# Designing a nanobody against a bacterial CENP-V/GFA domain protein

The target is a bacterial CENP-V/GFA domain-containing protein.

Target sequence: MLRGACLCDRVSVEVAGPIEHQPEACHCKMCRKQSGHVLAAVNVRRDALAVGGEQHVRWYRSSDKVERGFCSACGSTLFWKPTIEGYEFTAVAMGLFDGPTGLHLSKHTFVGEKGDYYEITDGLPQSDSY

Starting nanobody, numbered sequentially: QVQLVESGGGLVQPGGSLRLSCAASGISGEVRSAGWYRQAPGKQRELVARSYREFPPDYADSVKGRFTISRDNDKSTVYLQMNSLKPEDTAVYYCNIRWIDAATGYAGHSWGQGTQVTVSS

Here is the predicted structure of the unmutated complex.
């Protein structure tokens, strides 16, 4: 079970069971504006994700298909959540987890929108989309 | 092994006061937050108050101005001062503490066994 929280500890996350996906780094402009840099997040099943302090999660609808969750008290980036009916996953920001996760970054997405201030040097797969 | 022991519950008249204590043992690390929850018969457990390190506490609307949460300096005991008690405050009160283990860096949380508060009219 992976556990984490936002900076102020008002919002906590727990992910039960095996995580089926590895984290991905998104370089798109929205992710960079929301997180302050690249957003590294892992897709988890919504039925395996338990959120404590949900009243402190504020959702910003960044498009007709996506909401982005953050802590209303401390601003921590928490979630990237598609609003498409029947979609079973929510992306959880990797920086929330306390202690070793056993997960590893697997690829970079939307690299055509990356900032000029850094280079991608880890040799992982890169994509101009998802 | 983290254990929480609640105390300070009891029977009190409306308008009275009680002070709940939650003593934690076995925490090897940092207490991130600690709080009190309550459950009345036939109802779901609800937040009463929660304390955070560098931020104002949370309080349920129904207890604002009457209840005060605090923690001692070593952060191993959390208190709930309950003033101006009302019959609707009658419930079992549970302590919850969330901590980071110093050796592993993993987060944990624990619940106390509960302490009964009864406000008789």
């Amino acid at each position: 079970m992976l556990r984490g929280a936002c900076l102020c500890d008002r919002v906590s996350v727990e992910v039960a069971g095996p995580i089926e996906h590895q984290p991905e780094a998104c370089h798109c402009k929205m992710c960079r504006k929301q997180s302050g840099h690249v957003l590294a997040a892992v897709n988890v099943r919504r039925d395996a994700l338990a959120v404590g302090g949900e009243q402190h999660v504020r959702w910003y609808r960044s498009s007709d298909k996506v909401e982005r969750g953050f802590c209303s008290a401390c601003g921590s980036t928490l979630f990237w959540k598609p609003t498409i009916e029947g979609y079973e996953f929510t992306a959880v920001a990797m920086g929330l987890f306390d202690g070793p996760t056993g997960l590893h970054l697997s690829k970079h997405t939307f690299v055509g929108e990356k900032g000029d201030y850094y280079e991608i040097t880890d040799g992982l797969p890169q994509s101009d989309s998802y | 092994q983290v254990q929480l022991v609640e105390s300070g519950g009891g029977l009190v008249q409306p308008g009275g006061s009680l002070r709940l204590s939650c003593a934690a043992s076995g925490i090897s690390g940092e207490v991130r937050s600690a709080g009190w929850y309550r459950q009345a018969p036939g109802k779901q457990r609800e937040l009463v108050a929660r304390s955070y390190r560098e931020f104002p506490p949370d309080y349920a609307d129904s207890v604002k101005g009457r209840f005060t949460i605090s923690r001692d300096n070593d952060k191993s005991t959390v208190y709930l001062q309950m003033n101006s008690l009302k019959p609707e405050d009658t419930a079992v009160y549970y302590c919850n503490i969330r901590w980071i283990d110093a050796a592993t860096g993993y987060a944990g949380h624990s619940w106390g066994q509960g302490t009964q508060v009864t406000v008789s009219s």

All structures and outcomes here are computed predictions, not laboratory measurements.

## Around target Cys8, Asp9 and Arg10

Binder Tyr52, in CDR2, rests against target Asp9 and Arg10. What does mutating Tyr52 to Phe do?

Result: The calculation strongly disfavors it and finds no reliable binding mode. Only a hydroxyl is removed, and the contacts do not explain the effect.

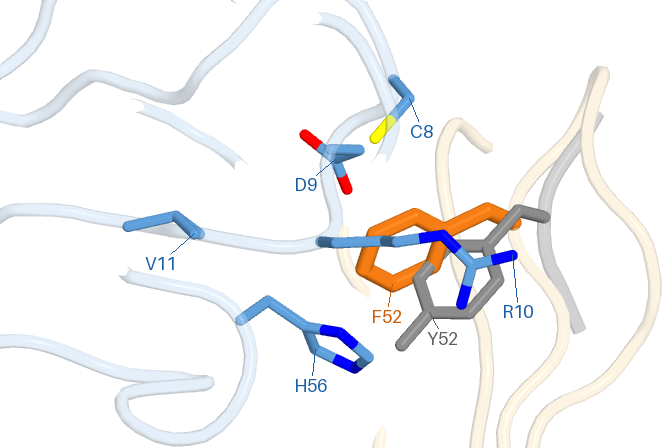
Tyr52 to Phe, overlaid on the earlier pose near target Asp9 and Arg10, with the old side chain gray, the new one orange and target residues blue. In every panel, a dashed line is a polar contact in that particular model; a bond that most other predictions lack is treated as absent in the text.

Binder Phe55, also in CDR2, lies against target Cys8. How does Phe55 to Asp fare?

Result: It ranks far worse, with no dependable pose. A charged group may be unwelcome beside this cysteine.

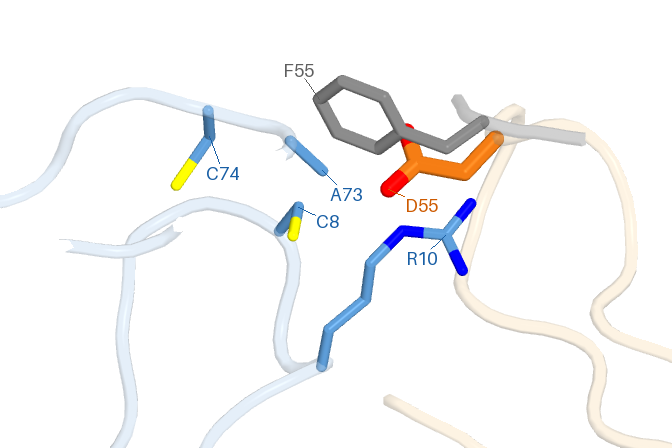
Phe55 to Asp, overlaid on the earlier pose near target Cys8 and Arg10.

In CDR1, binder Arg32 hydrogen-bonds to the backbone of target Leu7 and both touches and forms a salt bridge with Asp9. What about Arg32 to Asn?

Result: This is predicted to destabilize the complex greatly, leaving its arrangement uncertain. In this setting, the salt bridge may be hard to spare.

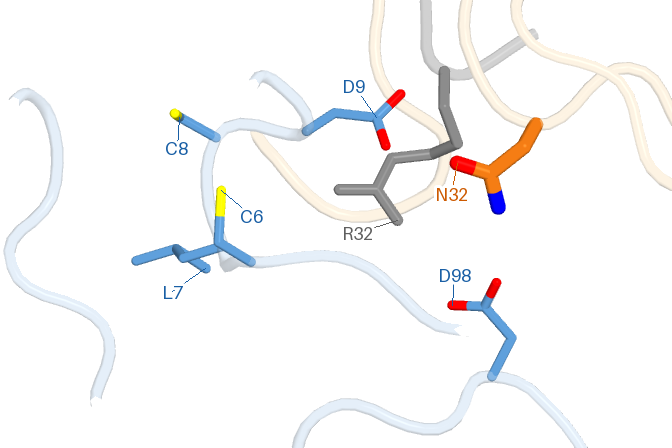
Arg32 to Asn near target Leu7 and Asp9.

## CDR3 and CDR1

Binder His109, in CDR3, hydrogen-bonds to target Glu14. What follows from His109 to Ser?

Result: The calculation favors it, making this candidate the running best. Ser109 only grazes Glu14, while binder Arg98 shifts its packing from target Asp9 to Ser12. The hydrogen bond seems dispensable, and a smaller residue may let the loop settle.

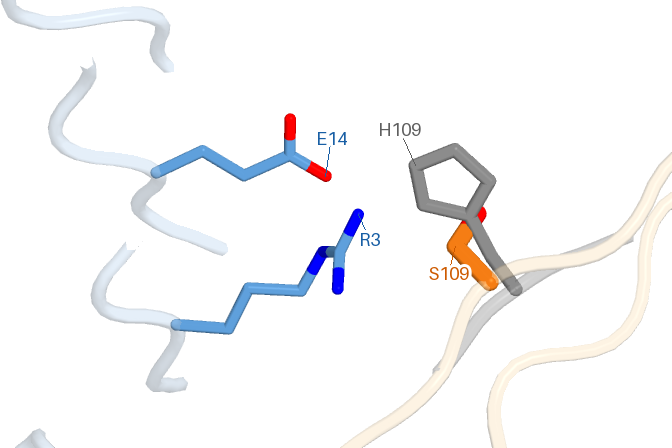
His109 to Ser near target Arg3 and Glu14.

Binder Arg32 now pairs with target Asp9 and Asp98, binder Ile100 touches that Asp98, and binder Gly105 shares a backbone hydrogen bond with target Gly99. How do Arg32 to Lys, Ile100 to Arg and Gly105 to Tyr work together?

Result: The candidate ranks far worse and has no convincing pose. Added bulk in CDR3 could outweigh the extra positive charge near an acidic patch, but no single mutation can be blamed.

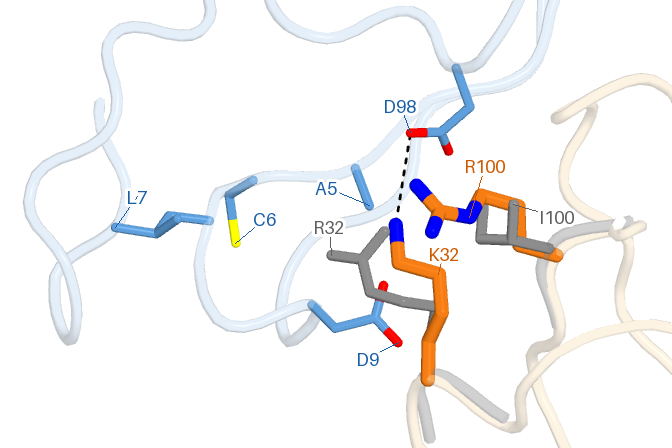
Arg32 to Lys and Ile100 to Arg near target Asp9 and Asp98.

## CDR2 and its surroundings

The backbone of binder Pro56 hydrogen-bonds to target Arg10. What happens with Pro56 to Asp?

Result: It is predicted to stabilize the complex and joins Ser109 in the running best. The backbone bond remains, and no new contact explains the gain. Negative charge near Arg10, or a freer loop, may help.

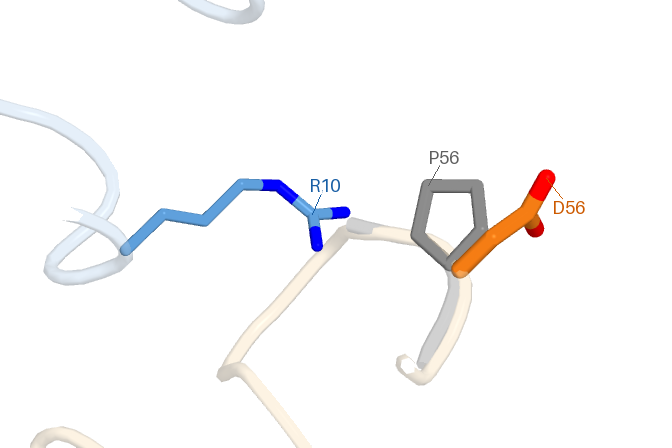
Pro56 to Asp beside target Arg10.

Binder Asp56 bonds to target Arg10 through its backbone, binder Asp58 forms a salt bridge with Arg10 and a hydrogen bond with His56, and binder Gly105 meets target Gly99. What comes of Asp56 to Asn, Asp58 to Ser and Gly105 to Ser?

Result: The trio is heavily disfavored, and its placement is unresolved. Removing negative charge around Arg10 is a plausible cause, though the mutations are not separated.

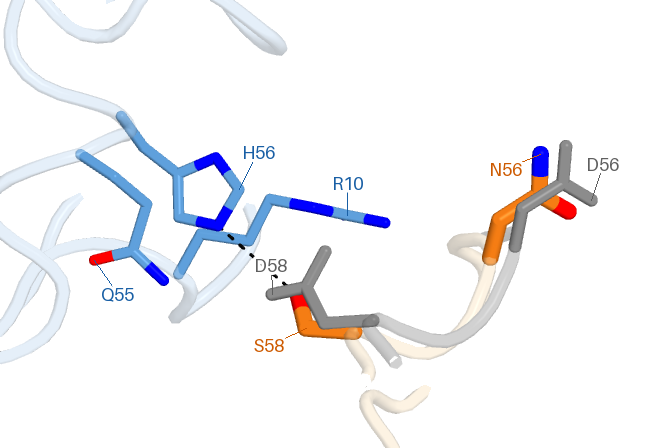
Asp58 to Ser and Asp56 to Asn near target Arg10 and His56.

Binder Tyr52 still leans on target Asp9 and Arg10. How does Tyr52 to Phe behave with Ser109 and Asp56 present?

Result: Again it ranks far worse. Phe52 keeps both contacts, but binder Arg32 trades its bond to target Leu7 for a salt bridge with Asp98, and binder Arg98 moves its packing from Ser12 to Asp9. The cost may lie in this rearrangement.

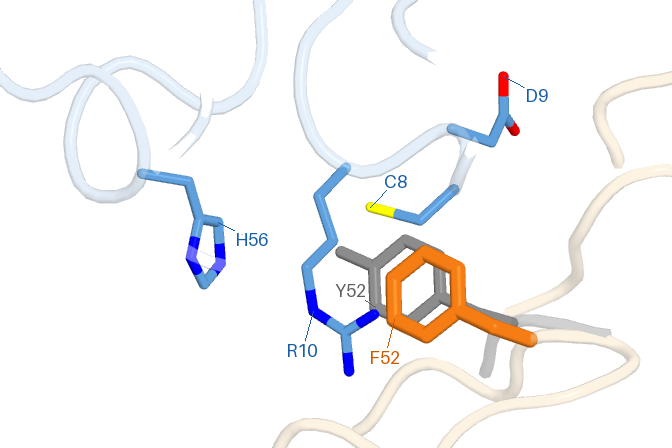
Tyr52 to Phe near target Cys8, Asp9 and Arg10.

Binder Val31 and Arg50 make no lasting target contact, whereas Tyr52 touches target Asp9 and Arg10. What if Val31 to Ile and Arg50 to Lys accompany Tyr52 to Phe?

Result: A large destabilization is predicted, with no trustworthy pose. The added mutations fail to offset Phe52, which could account for the loss alone.

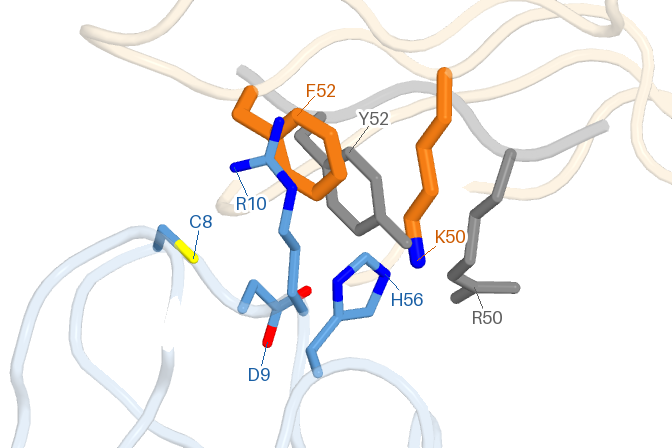
Tyr52 to Phe and Arg50 to Lys near target Asp9, Arg10 and His56.

## The target loops at Asp9 and Gly99

In CDR3, binder Tyr106 covers target Gly99 and Pro100 and hydrogen-bonds to the Pro100 backbone. What is the effect of Tyr106 to His?

Result: The ranking is far worse. His106 retains only the packing against Pro100, so the smaller ring probably lacks the reach to span this loop.

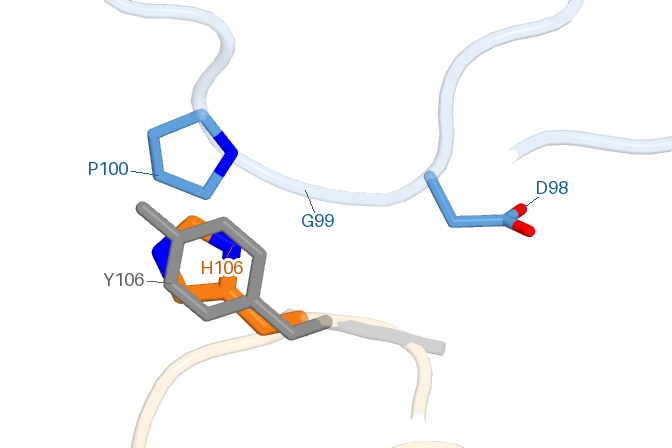
Tyr106 to His near target Gly99 and Pro100.

The ring of binder Tyr52 sits against target Asp9 and Arg10. How does Tyr52 to Arg compare?

Result: It is strongly disfavored, and no clear pose emerges. Arginine could pair with Asp9, but it may be repelled by Arg10 and offers no aromatic ring.

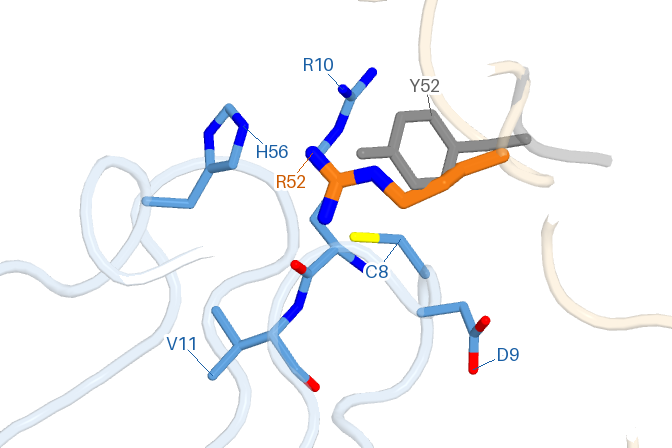
Tyr52 to Arg, overlaid on the earlier pose near target Asp9 and Arg10.

Binder Ser33, in CDR1, touches and hydrogen-bonds to target Asp9. What does Ser33 to Arg bring?

Result: It ranks worse. Arg33 bonds to target Ser12 and the Asp9 backbone, and binder Ala107 reaches target Arg3. However, binder Arg32, Asp56 and Arg98 lose contacts with target Leu7, Arg10 and Ser12 respectively. The long side chain probably displaces its neighbors.

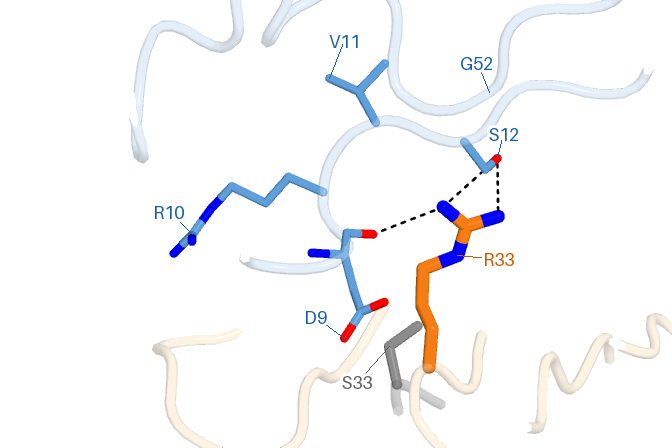
Ser33 to Arg near target Asp9 and Ser12.

Binder Arg32 holds target Leu7 and Asp9, binder Tyr52 meets Asp9 and Arg10, and binder Phe55 touches Cys8. What happens when Arg32 to Asn, Tyr52 to Phe and Phe55 to Gly are combined?

Result: The calculation favors the combination, and all three enter the running best. Asn32 keeps the Leu7 bond and hydrogen-bonds to Asp9, Phe52 keeps its packing, and Gly55 just brushes Arg10. The backbones of binder Glu54 and Ala107 gain bonds to target Arg10 and Asp98 respectively. Binder Arg98 packs on Asp9 instead of Ser12, while binder Ile100 and Gly105 lose their contacts.

Asn32 and Phe52 each fared badly in earlier settings, so context matters. Glycine may let CDR2 reseat, but no candidate isolates its role.

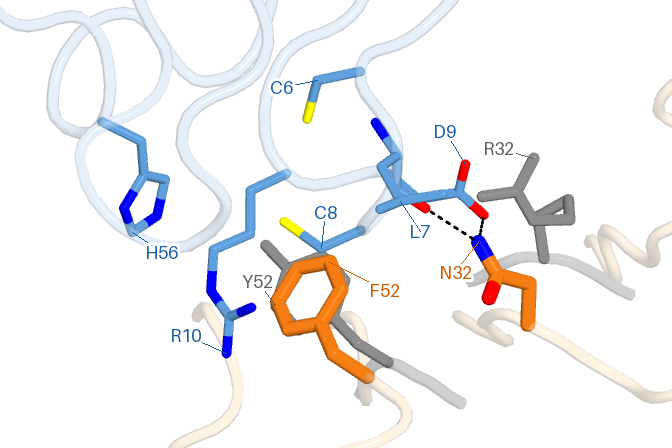
Arg32 to Asn and Tyr52 to Phe near target Leu7, Asp9 and Arg10.

## CDR2 from target His56 to Asp9

Binder Asp58 now touches and hydrogen-bonds to target His56. What does Asp58 to Ser do by itself?

Result: It is predicted to destabilize the complex sharply. Ser58 scarcely reaches His56, suggesting that the carboxylate is an important anchor.

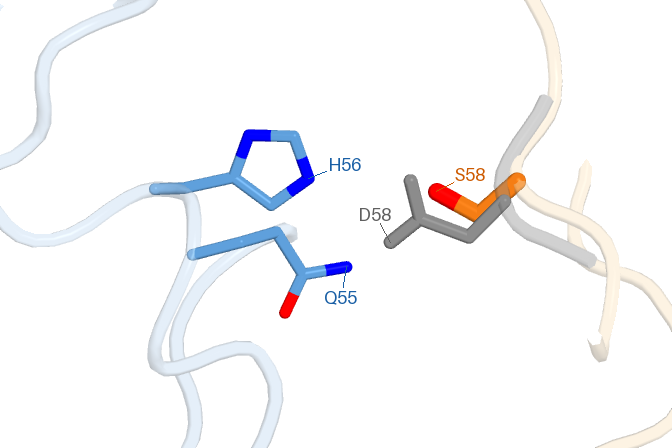
Asp58 to Ser near target Gln55 and His56.

Binder Phe52 contacts target Asp9 and Arg10, binder Asp58 holds His56, and binder Arg98 forms salt bridges with target Asp9 and Asp98. How do Phe52 to Val, Asp58 to Glu and Arg98 to Lys fare?

Result: Together they rank far worse, without a credible pose. The charges are preserved, so shape and reach probably matter, though the responsible mutation is unknown.

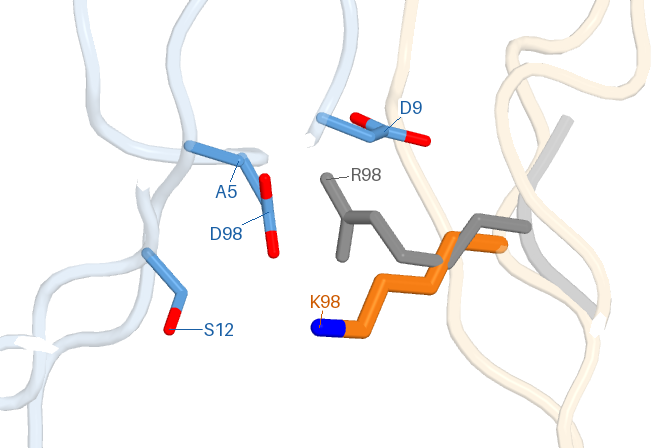
Arg98 to Lys, overlaid on the earlier pose near target Asp9 and Asp98.

Binder Phe52 packs against target Asp9 and Arg10. What does Phe52 to Tyr change?

Result: The ranking is essentially level, and the running best keeps Phe52. Tyrosine makes the same contacts, so the hydroxyl appears optional in this setting.

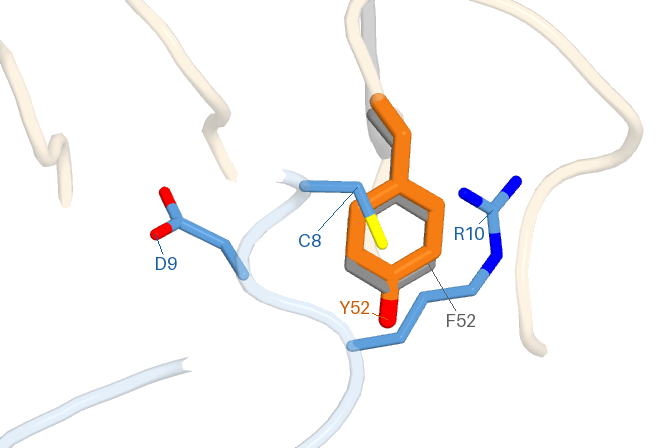
Phe52 to Tyr near target Asp9 and Arg10.

## What this target wants

The overall best carries Arg32 to Asn, Tyr52 to Phe, Phe55 to Gly, Pro56 to Asp and His109 to Ser. It ranks far better than the start, with a confidently predicted interface.

Final sequence: QVQLVESGGGLVQPGGSLRLSCAASGISGEVNSAGWYRQAPGKQRELVARSFREGDPDYADSVKGRFTISRDNDKSTVYLQMNSLKPEDTAVYYCNIRWIDAATGYAGSSWGQGTQVTVSS

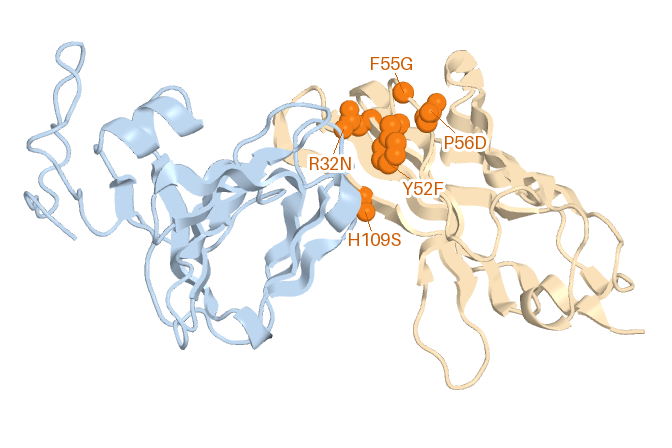
The final complex, with the target pale blue, the binder pale orange and side chains that differ from the start as orange spheres.

The predictions favor surrounding target Asp9 with hydrogen-bonding side chains at binder positions 32 and 33, a small one at 33, and with binder Arg98, which also pairs with target Asp98. They favor an aromatic ring at binder 52 against Asp9 and Arg10, with tyrosine the more dependable choice. Binder Asp58 anchors target His56, binder Tyr106 covers target Gly99 and Pro100, and the backbones of binder Glu54 and Ala107 add hydrogen bonds. Aspartate at binder 56 and serine at 109 are each favored, while Asn32, Phe52 and Gly55 are supported only as a group.

The calculations argue against arginine at binder 33 or 52, aspartate at 55, serine at 58 and histidine at 106.